A nanobody against a Thiohalobacter histidine kinase

A phenylalanine near the end of a helix offered a broad aromatic ring at one site on a signal transduction histidine kinase from Thiohalobacter. A nanobody directed at this site was altered in rounds, each starting from the best design so far, called the baseline. All structures and effects described here were predicted by a structural model and have not been verified by experiment.

The target sequence, possibly a single domain of the protein: MNRPSTNTAVTAEHPHRDVLEAALMYLMTRYTQKPCPGLARGIMHHLQMLLAHPDLADSPVDRSAYESLLNDWGLIAFEHNCPVHAAGAAGQSMH

The starting nanobody, numbered sequentially rather than by an antibody scheme: DVQLQASGGGSVQAGGSLRLSCVASQNISRLVVLGWYRQVPGSQRERVALITRRNIDYAGSVEGRFTISRDNAKNSIYLQMNNLKPEDSAVYYCRAADYNDYWGQGTQVTVSS

Predicted structure:
């Protein structure tokens, strides 16, 4: 009991790169199972956070890969031209 | 926060042309997707054209007649609309996005037969 978490040593300015990459892979997998505009925007958000991440400053190959993904997911996210509903499934927003 | 101002709408006879402009309050080179949508009363907004750094995409009903372009130095996107048809009459909205989504106020296009 005297050794509670000391996680106050971890700053929250940037999620770690590997955490962002794991979340990205999870969201992409979820999108293939159940496409929806909210997942596509979440994928864009994680890609933008990765491209702004300090750990990519010296990684031009990785930056190029994430820029290509961001371009493709930007197109995917904005194929939906209807207001986003809470349900979030692709095509469902047509109602 | 990005503000978008669309302009260039008006009335034109069928077969005519119009050029829409949309000016952003911030540097558009950092935005992921830019584009144009249109809406007629009683319908949902429909995609007309999108542009990213690598791709341009058009709705099938306008392909070959409309051309989207961007000018990063002027923080602007454009829609050149040729061979206009009455079915193209709508309010046209510019849209821009990073992970946030920004819309302009719209500009009316009216095509008379």
């Amino acid at each position: 009991m005297n050794r509670p978490s000391t996680n106050t040593a971890v700053t929250a300015e940037h999620p770690h790169r590997d955490v962002l990459e794991a979340a990205l892979m999870y969201l992409m997998t979820r999108y293939t199972q159940k496409p929806c505009p909210g997942l596509a925007r979440g994928i864009m958000h994680h890609l933008q956070m990765l491209l702004a991440h300090p750990d990519l400053a010296d990684s031009p190959v990785d930056r190029s890969a994430y820029e290509s993904l961001l371009n493709d997911w930007g197109l995917i996210a904005f194929e939906h031209n209807c207001p986003v509903h809470a349900a979030g499934a692709a095509g469902q927003s047509m109602h | 926060d990005v503000q978008l101002q669309a302009s260039g709408g008006g009335s034109v006879q069928a077969g005519g042309s119009l050029r829409l402009s949309c000016v952003a309050s911030q540097n558009i080179s950092r935005l992921v997707v830019l584009g144009w949508y249109r809406q007629v009363p009683g319908s949902q907004r429909e995609r007309v054209a999108l542009i990213t750094r690598r791709n341009i995409d058009y709705a099938g009903s306008v392909e070959g007649r409309f051309t989207i372009s961007r000018d990063n130095a002027k923080n602007s996107i454009y829609l050149q609309m040729n061979n206009l048809k009455p079915e193209d009459s709508a309010v046209y909205y510019c849209r821009a996005a990073d992970y946030n989504d920004y819309w302009g106020q719209g500009t009316q296009v009216t095509v008379s037969s």

At the start, that ring, the target's Phe78, lay against the binder's Val33, Leu50, Arg95 and Ala97. Among the binder's loops, CDR1 also met the target's Met44 and Leu70, CDR2 met Ser68, Asn71 and Leu75, and CDR3 reached Arg41, His45 and Gln48.

Round 1 changed the binder's Val32 to Ile, Thr52 to Ser and Ala97 to Ile, and was predicted to strengthen binding greatly. Ile32 still rested on the target's Met44 and Leu70, while Ser52 kept the hydrogen bond to Asn71 but left Leu75. Where alanine had met only the target's Phe78, Ile97 also reached Met44 and Ala77. Fuller coverage of this nonpolar patch probably helped, although no change was tested alone. All three entered the baseline.

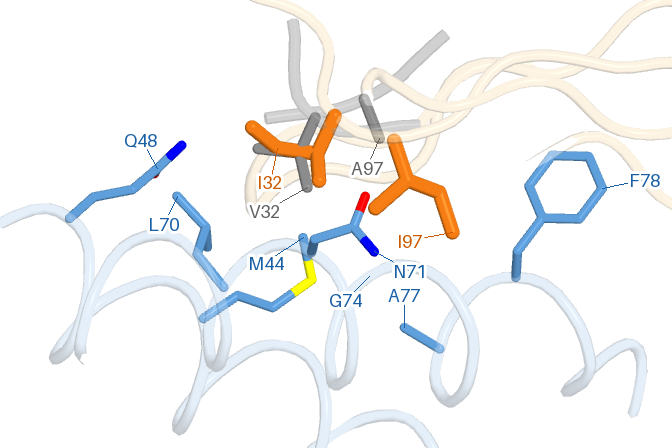
Val32 to Ile and Ala97 to Ile, with old side chains in gray, new ones in orange, and target residues including Met44, Leu70 and Phe78 in blue. Here and below, any dashes link polar atoms that lie close in one sampled model; the text goes by what most predictions agree on, which may be fewer bonds.

With Leu34 to Met and Tyr99 to Pro, round 2 outperformed the baseline in silico. Residue 34 only grazed the target's Phe78 in either form. Tyr99 had lain against the target's Met44, His45 and Gln48, and proline exchanged Gln48 for Arg41. Its ring restricts the backbone and may have steadied CDR3. Both changes were kept.

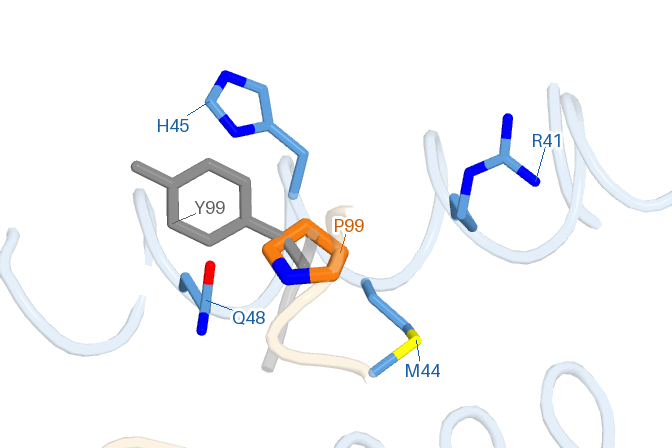
Tyr99 to Pro beside the target's Arg41, Met44, His45 and Gln48.

Round 3 combined Ile32 to Val, Ile97 to Leu and Pro99 to Tyr, and was expected to reduce affinity. Residues 32 and 97 kept their partners, while tyrosine gave up packing on the target's Arg41 and Met44 and made a backbone hydrogen bond to Arg41. Similar nonpolar side chains may have fitted the same surface less snugly. The baseline stood.

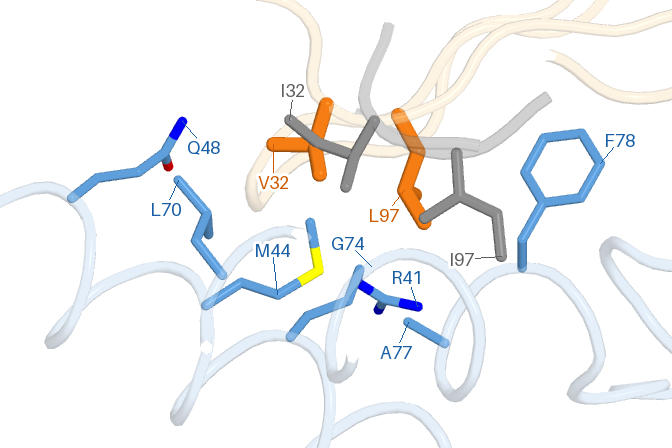
Ile97 to Leu and Ile32 to Val near the target's Met44, Leu70 and Phe78.

In round 4, Gly35 to Gln, Leu50 to Phe and Arg53 to Lys were predicted to weaken binding severely and were dropped. Leu50 had covered the target's Leu75 and Phe78, while Gly35 just brushed Phe78 and Arg53 brushed Asn71. The variant could not be placed reliably, so crowding around the target's ring was only a possible explanation.

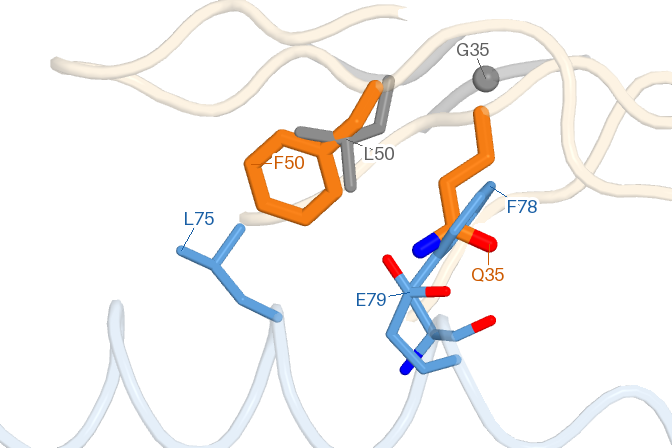
Leu50 to Phe and Gly35 to Gln, laid onto the earlier design's pose, with the target's Leu75, Phe78 and Glu79.

Round 5, Asn55 to Gly and Ile97 to Val, underperformed in silico and was set aside. Glycine lost the asparagine's hydrogen bond to the target's Asn71 and its contact with Leu75, and the shorter valine no longer reached Ala77. The binder shifted, and its Ser52 also let go of Asn71. A new salt bridge from its Arg54 to the target's Asp72 apparently did not compensate.

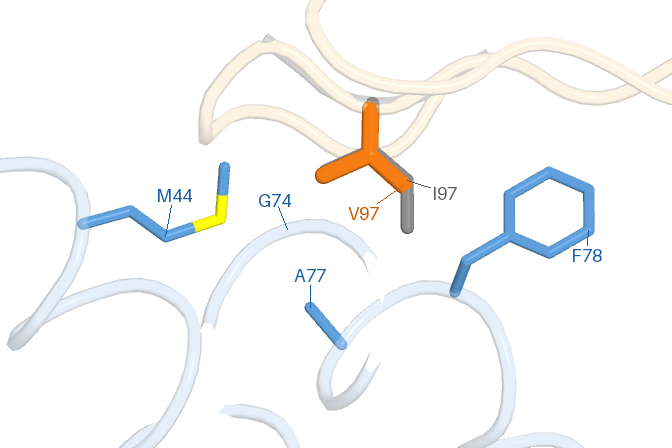
Ile97 to Val, with the old binder laid onto the new pose, near the target's Met44, Ala77 and Phe78.

Val33 to Tyr, Arg95 to Leu and Asp98 to Thr made up round 6, which was expected to reduce affinity sharply and was discarded. Val33 had sat against the target's Gly74 and Phe78, Arg95 had hydrogen-bonded to the backbone of Phe78 and His80, and the backbone of Asp98 had bonded to Gln48. No dependable pose emerged, but tyrosine may have been too bulky, and a leucine side chain cannot donate hydrogen bonds.

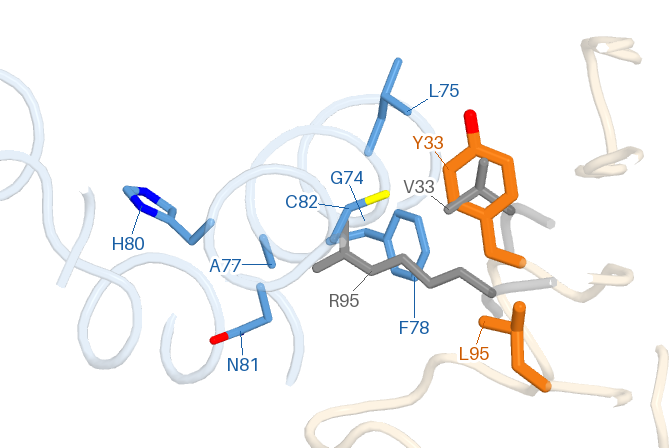
Val33 to Tyr and Arg95 to Leu with the target's Gly74, Phe78 and His80.

Round 7 changed Arg95 to Lys and Asp98 to Asn, leaving predicted binding about the same. Lysine, also a long, positive donor, preserved the bonds to the target's backbone at Phe78 and His80, and Asn98 still hydrogen-bonded to Gln48. The chemistry seemed interchangeable, and the baseline was retained.

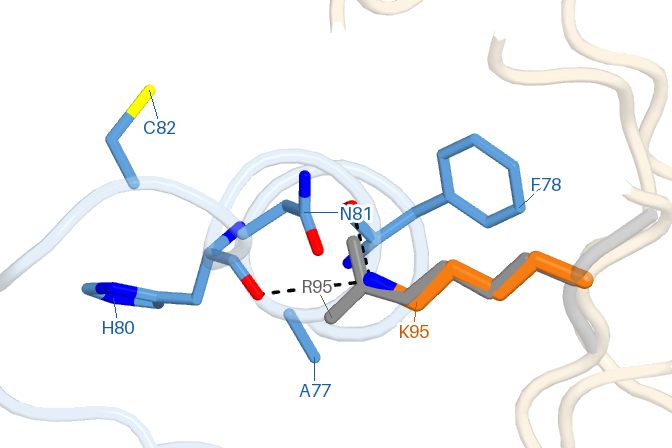
Arg95 to Lys beside the target's Phe78, His80 and Asn81.

Round 8 brought Gly35 to Tyr, Asn55 to Asp and Asp98 to Leu, which underperformed by a wide margin in silico and were not kept. The variant had no trustworthy pose from which to read contacts. Aspartate lacks the amide donor that Asn55 could offer the target's Asn71, and, as in round 4, a side chain at binder position 35 may have lacked room beside Phe78.

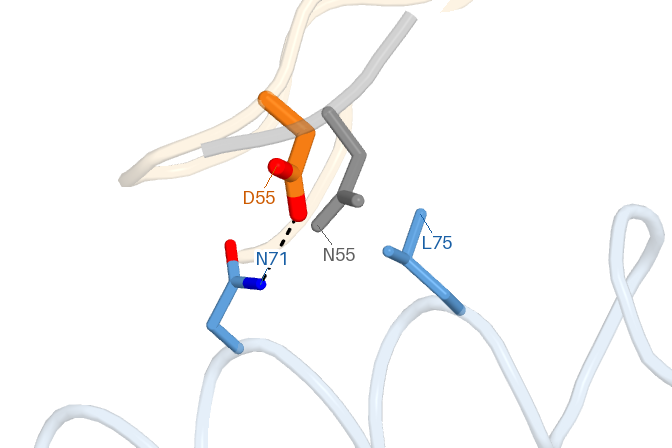
Asn55 to Asp with the target's Asn71 and Leu75.

In round 9, Arg30 to Ser, Leu31 to Phe and Asp57 to Lys were expected to enhance affinity. Residues 30 and 31 made no lasting target contact before or after. Asp57 had sat near the target's negatively charged Glu79, whereas lysine merely skimmed Leu75, so relief of repulsion was a plausible reason. The backbone of the binder's Arg54 also regained a hydrogen bond to Asn71. All three changes were carried forward.

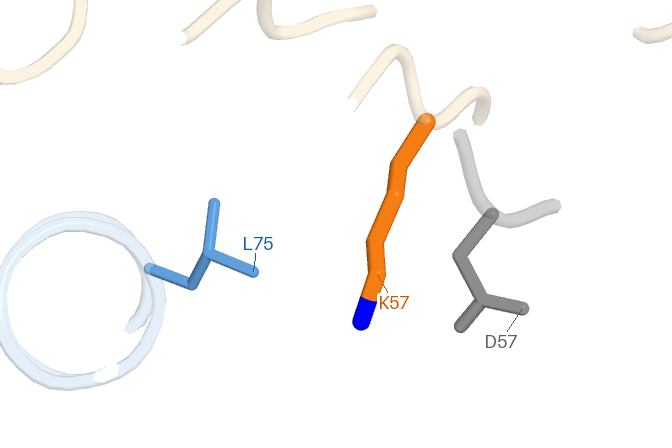
Asp57 to Lys near the target's Leu75.

Round 10 tried Val33 to Ala, Arg95 to Trp and Ile97 to Val, and was predicted to weaken binding greatly. Both shortened side chains withdrew from the target's Phe78. Tryptophan lay against Ala77 and Phe78 but lost the arginine's bonds to the target backbone. These losses seemingly outweighed a new salt bridge between the binder's Lys57 and the target's Glu79, and the baseline held.

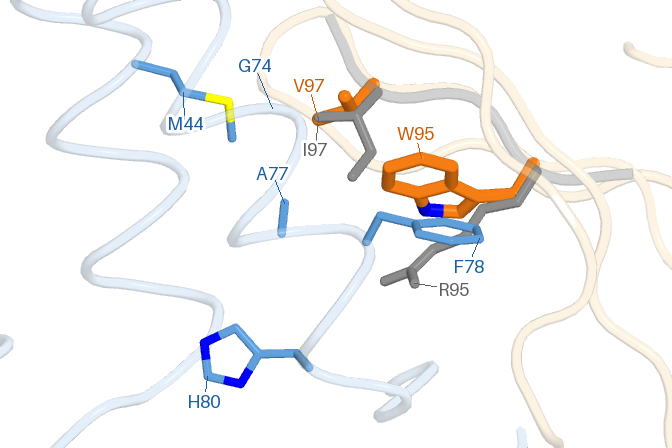
Arg95 to Trp and Ile97 to Val among the target's Met44, Ala77, Phe78 and His80.

Ile32 to Phe, Leu50 to Val and Arg54 to Tyr, in round 11, underperformed in silico and were dropped. Phe32 added contact with the target's Gln48, and Val50 kept the leucine's partners. Tyr54 stayed on the target's Asn71 but lost the hydrogen bond and packing at Ser68, perhaps the main cost.

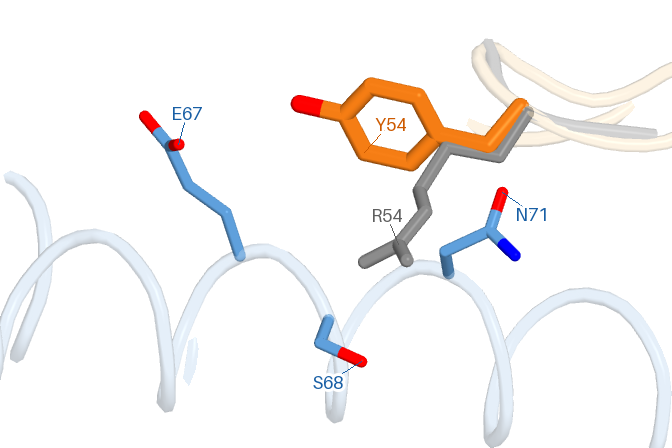
Arg54 to Tyr beside the target's Glu67, Ser68 and Asn71.

Round 12 paired Ser52 to Glu with Asn55 to Leu and was expected to reduce affinity steeply. Both new side chains touched the target's Leu75, but neither hydrogen-bonded to Asn71, and the binder's Arg54 lost its bonds to Ser68 and Asn71. Although its Arg53 picked up a bond to Asn71, the original polar network appeared hard to replace. Neither change was kept.

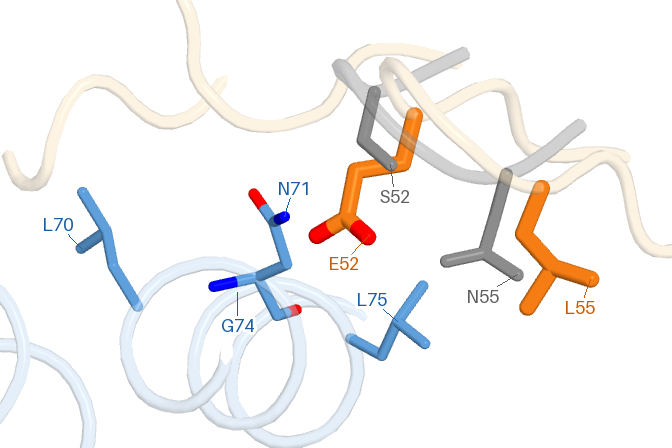
Ser52 to Glu and Asn55 to Leu near the target's Asn71 and Leu75.

For round 13, Ile32 to Trp, Arg54 to Ala and Asn55 to Ser heavily underperformed the baseline in silico and were discarded. Tryptophan reached the target's Gln48, but Ala54 lost Ser68, and Ser55 scarcely met Asn71 or Leu75. The binder moved, possibly pushed by the large ring or loosened by the shortened CDR2 side chains.

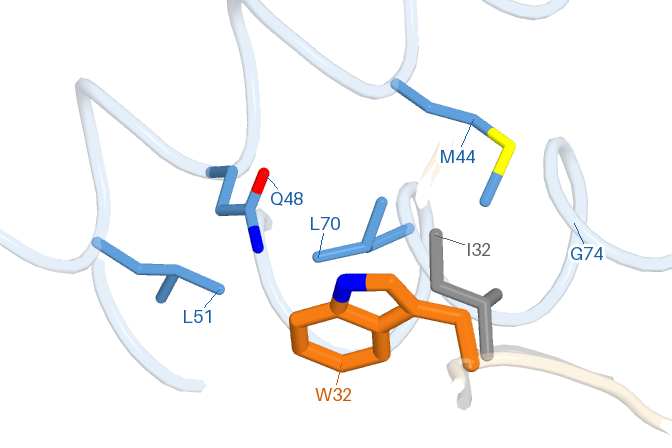
Ile32 to Trp among the target's Met44, Gln48 and Leu70.

Round 14 changed Met34 to Trp, Leu50 to Ile and Ile97 to Phe, and binding was predicted to weaken greatly. Trp34 found no stable partner, Ile50 lost the target's Leu75, and Phe97 met the same residues as before. The pose shifted, parting the binder's Tyr37 from the backbone of Phe78 and its Arg47 from that same target residue. Added bulk may have unseated the framework, and the baseline stayed.

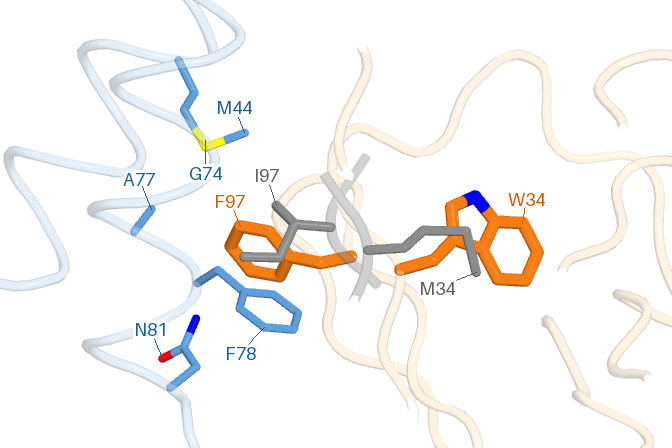
Ile97 to Phe and Met34 to Trp with the target's Met44, Ala77 and Phe78.

Ser52 to Asp and Arg54 to Thr, in round 15, were expected to reduce affinity sharply and were not adopted. Both positions lost their bonds to the target's Asn71, and Thr54 also lost Ser68. In the altered pose, even the binder's unchanged Asn55 left Asn71 and Leu75, suggesting that these CDR2 contacts depended on one another.

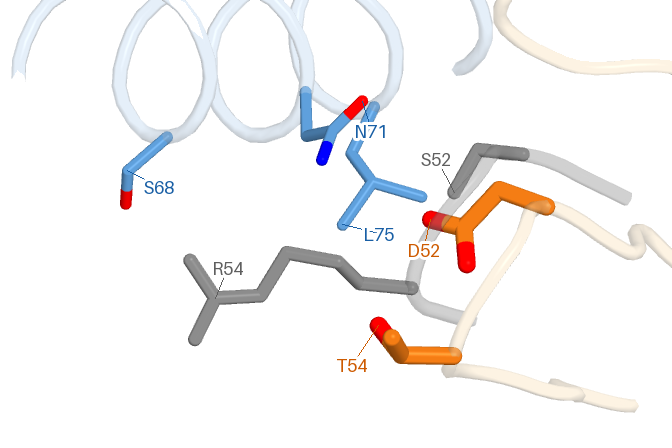
Arg54 to Thr and Ser52 to Asp near the target's Ser68, Asn71 and Leu75.

Round 16 combined Ile32 to Val, Ser52 to Thr and Ile97 to Glu, underperformed greatly in silico, and was set aside. Val32 and Thr52 made their starting contacts. Glu97 covered the isoleucine's patch and even hydrogen-bonded to the target's backbone at Phe78. It nevertheless placed a charge against the target's nonpolar Met44, Ala77 and Phe78, where shedding water probably cost more than the bond returned.

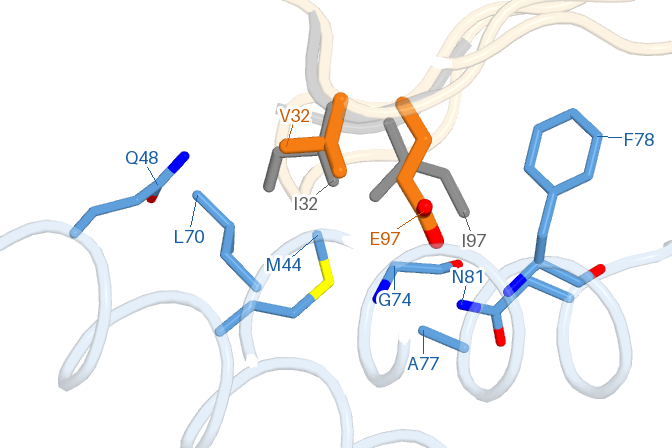
Ile97 to Glu and Ile32 to Val among the target's Met44, Leu70, Ala77 and Phe78.

The best design was the baseline left by round 9, which carried the changes of rounds 1, 2 and 9. Its interface was modelled with confidence, and it far outperformed the starting nanobody in silico.

Its sequence: DVQLQASGGGSVQAGGSLRLSCVASQNISSFIVMGWYRQVPGSQRERVALISRRNIKYAGSVEGRFTISRDNAKNSIYLQMNNLKPEDSAVYYCRAIDPNDYWGQGTQVTVSS

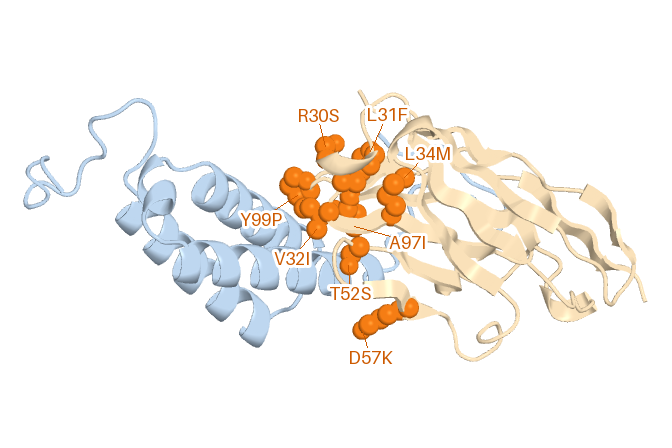
The final complex, with the target in pale blue, the binder in pale orange and side chains that differ from the start as orange spheres.

Because changes always came in groups, preferences at single positions remained inferences. The predictions favored medium-sized nonpolar side chains over the target's Phe78, Met44, Leu70 and Leu75, supplied by the binder's Ile32, Val33, Leu50 and Ile97, with Pro99 resting on the helix that bears Arg41 and His45. They favored hydrogen-bond donors facing the target backbone around Phe78 and His80, namely the binder's Tyr37 and either arginine or lysine at 95. At the target's Ser68 and Asn71 they preferred the polar set of Ser52, Arg54 and Asn55 intact, and near its Glu79 they preferred lysine to aspartate at binder position 57.

The predictions disfavored designs that enlarged the binder's Gly35, put aromatic rings at 32, 33, 50, 95 or 97, shortened the side chains around the target's Phe78, placed a negative charge at 97, or gave up the CDR2 hydrogen bonds, even when new contacts formed elsewhere.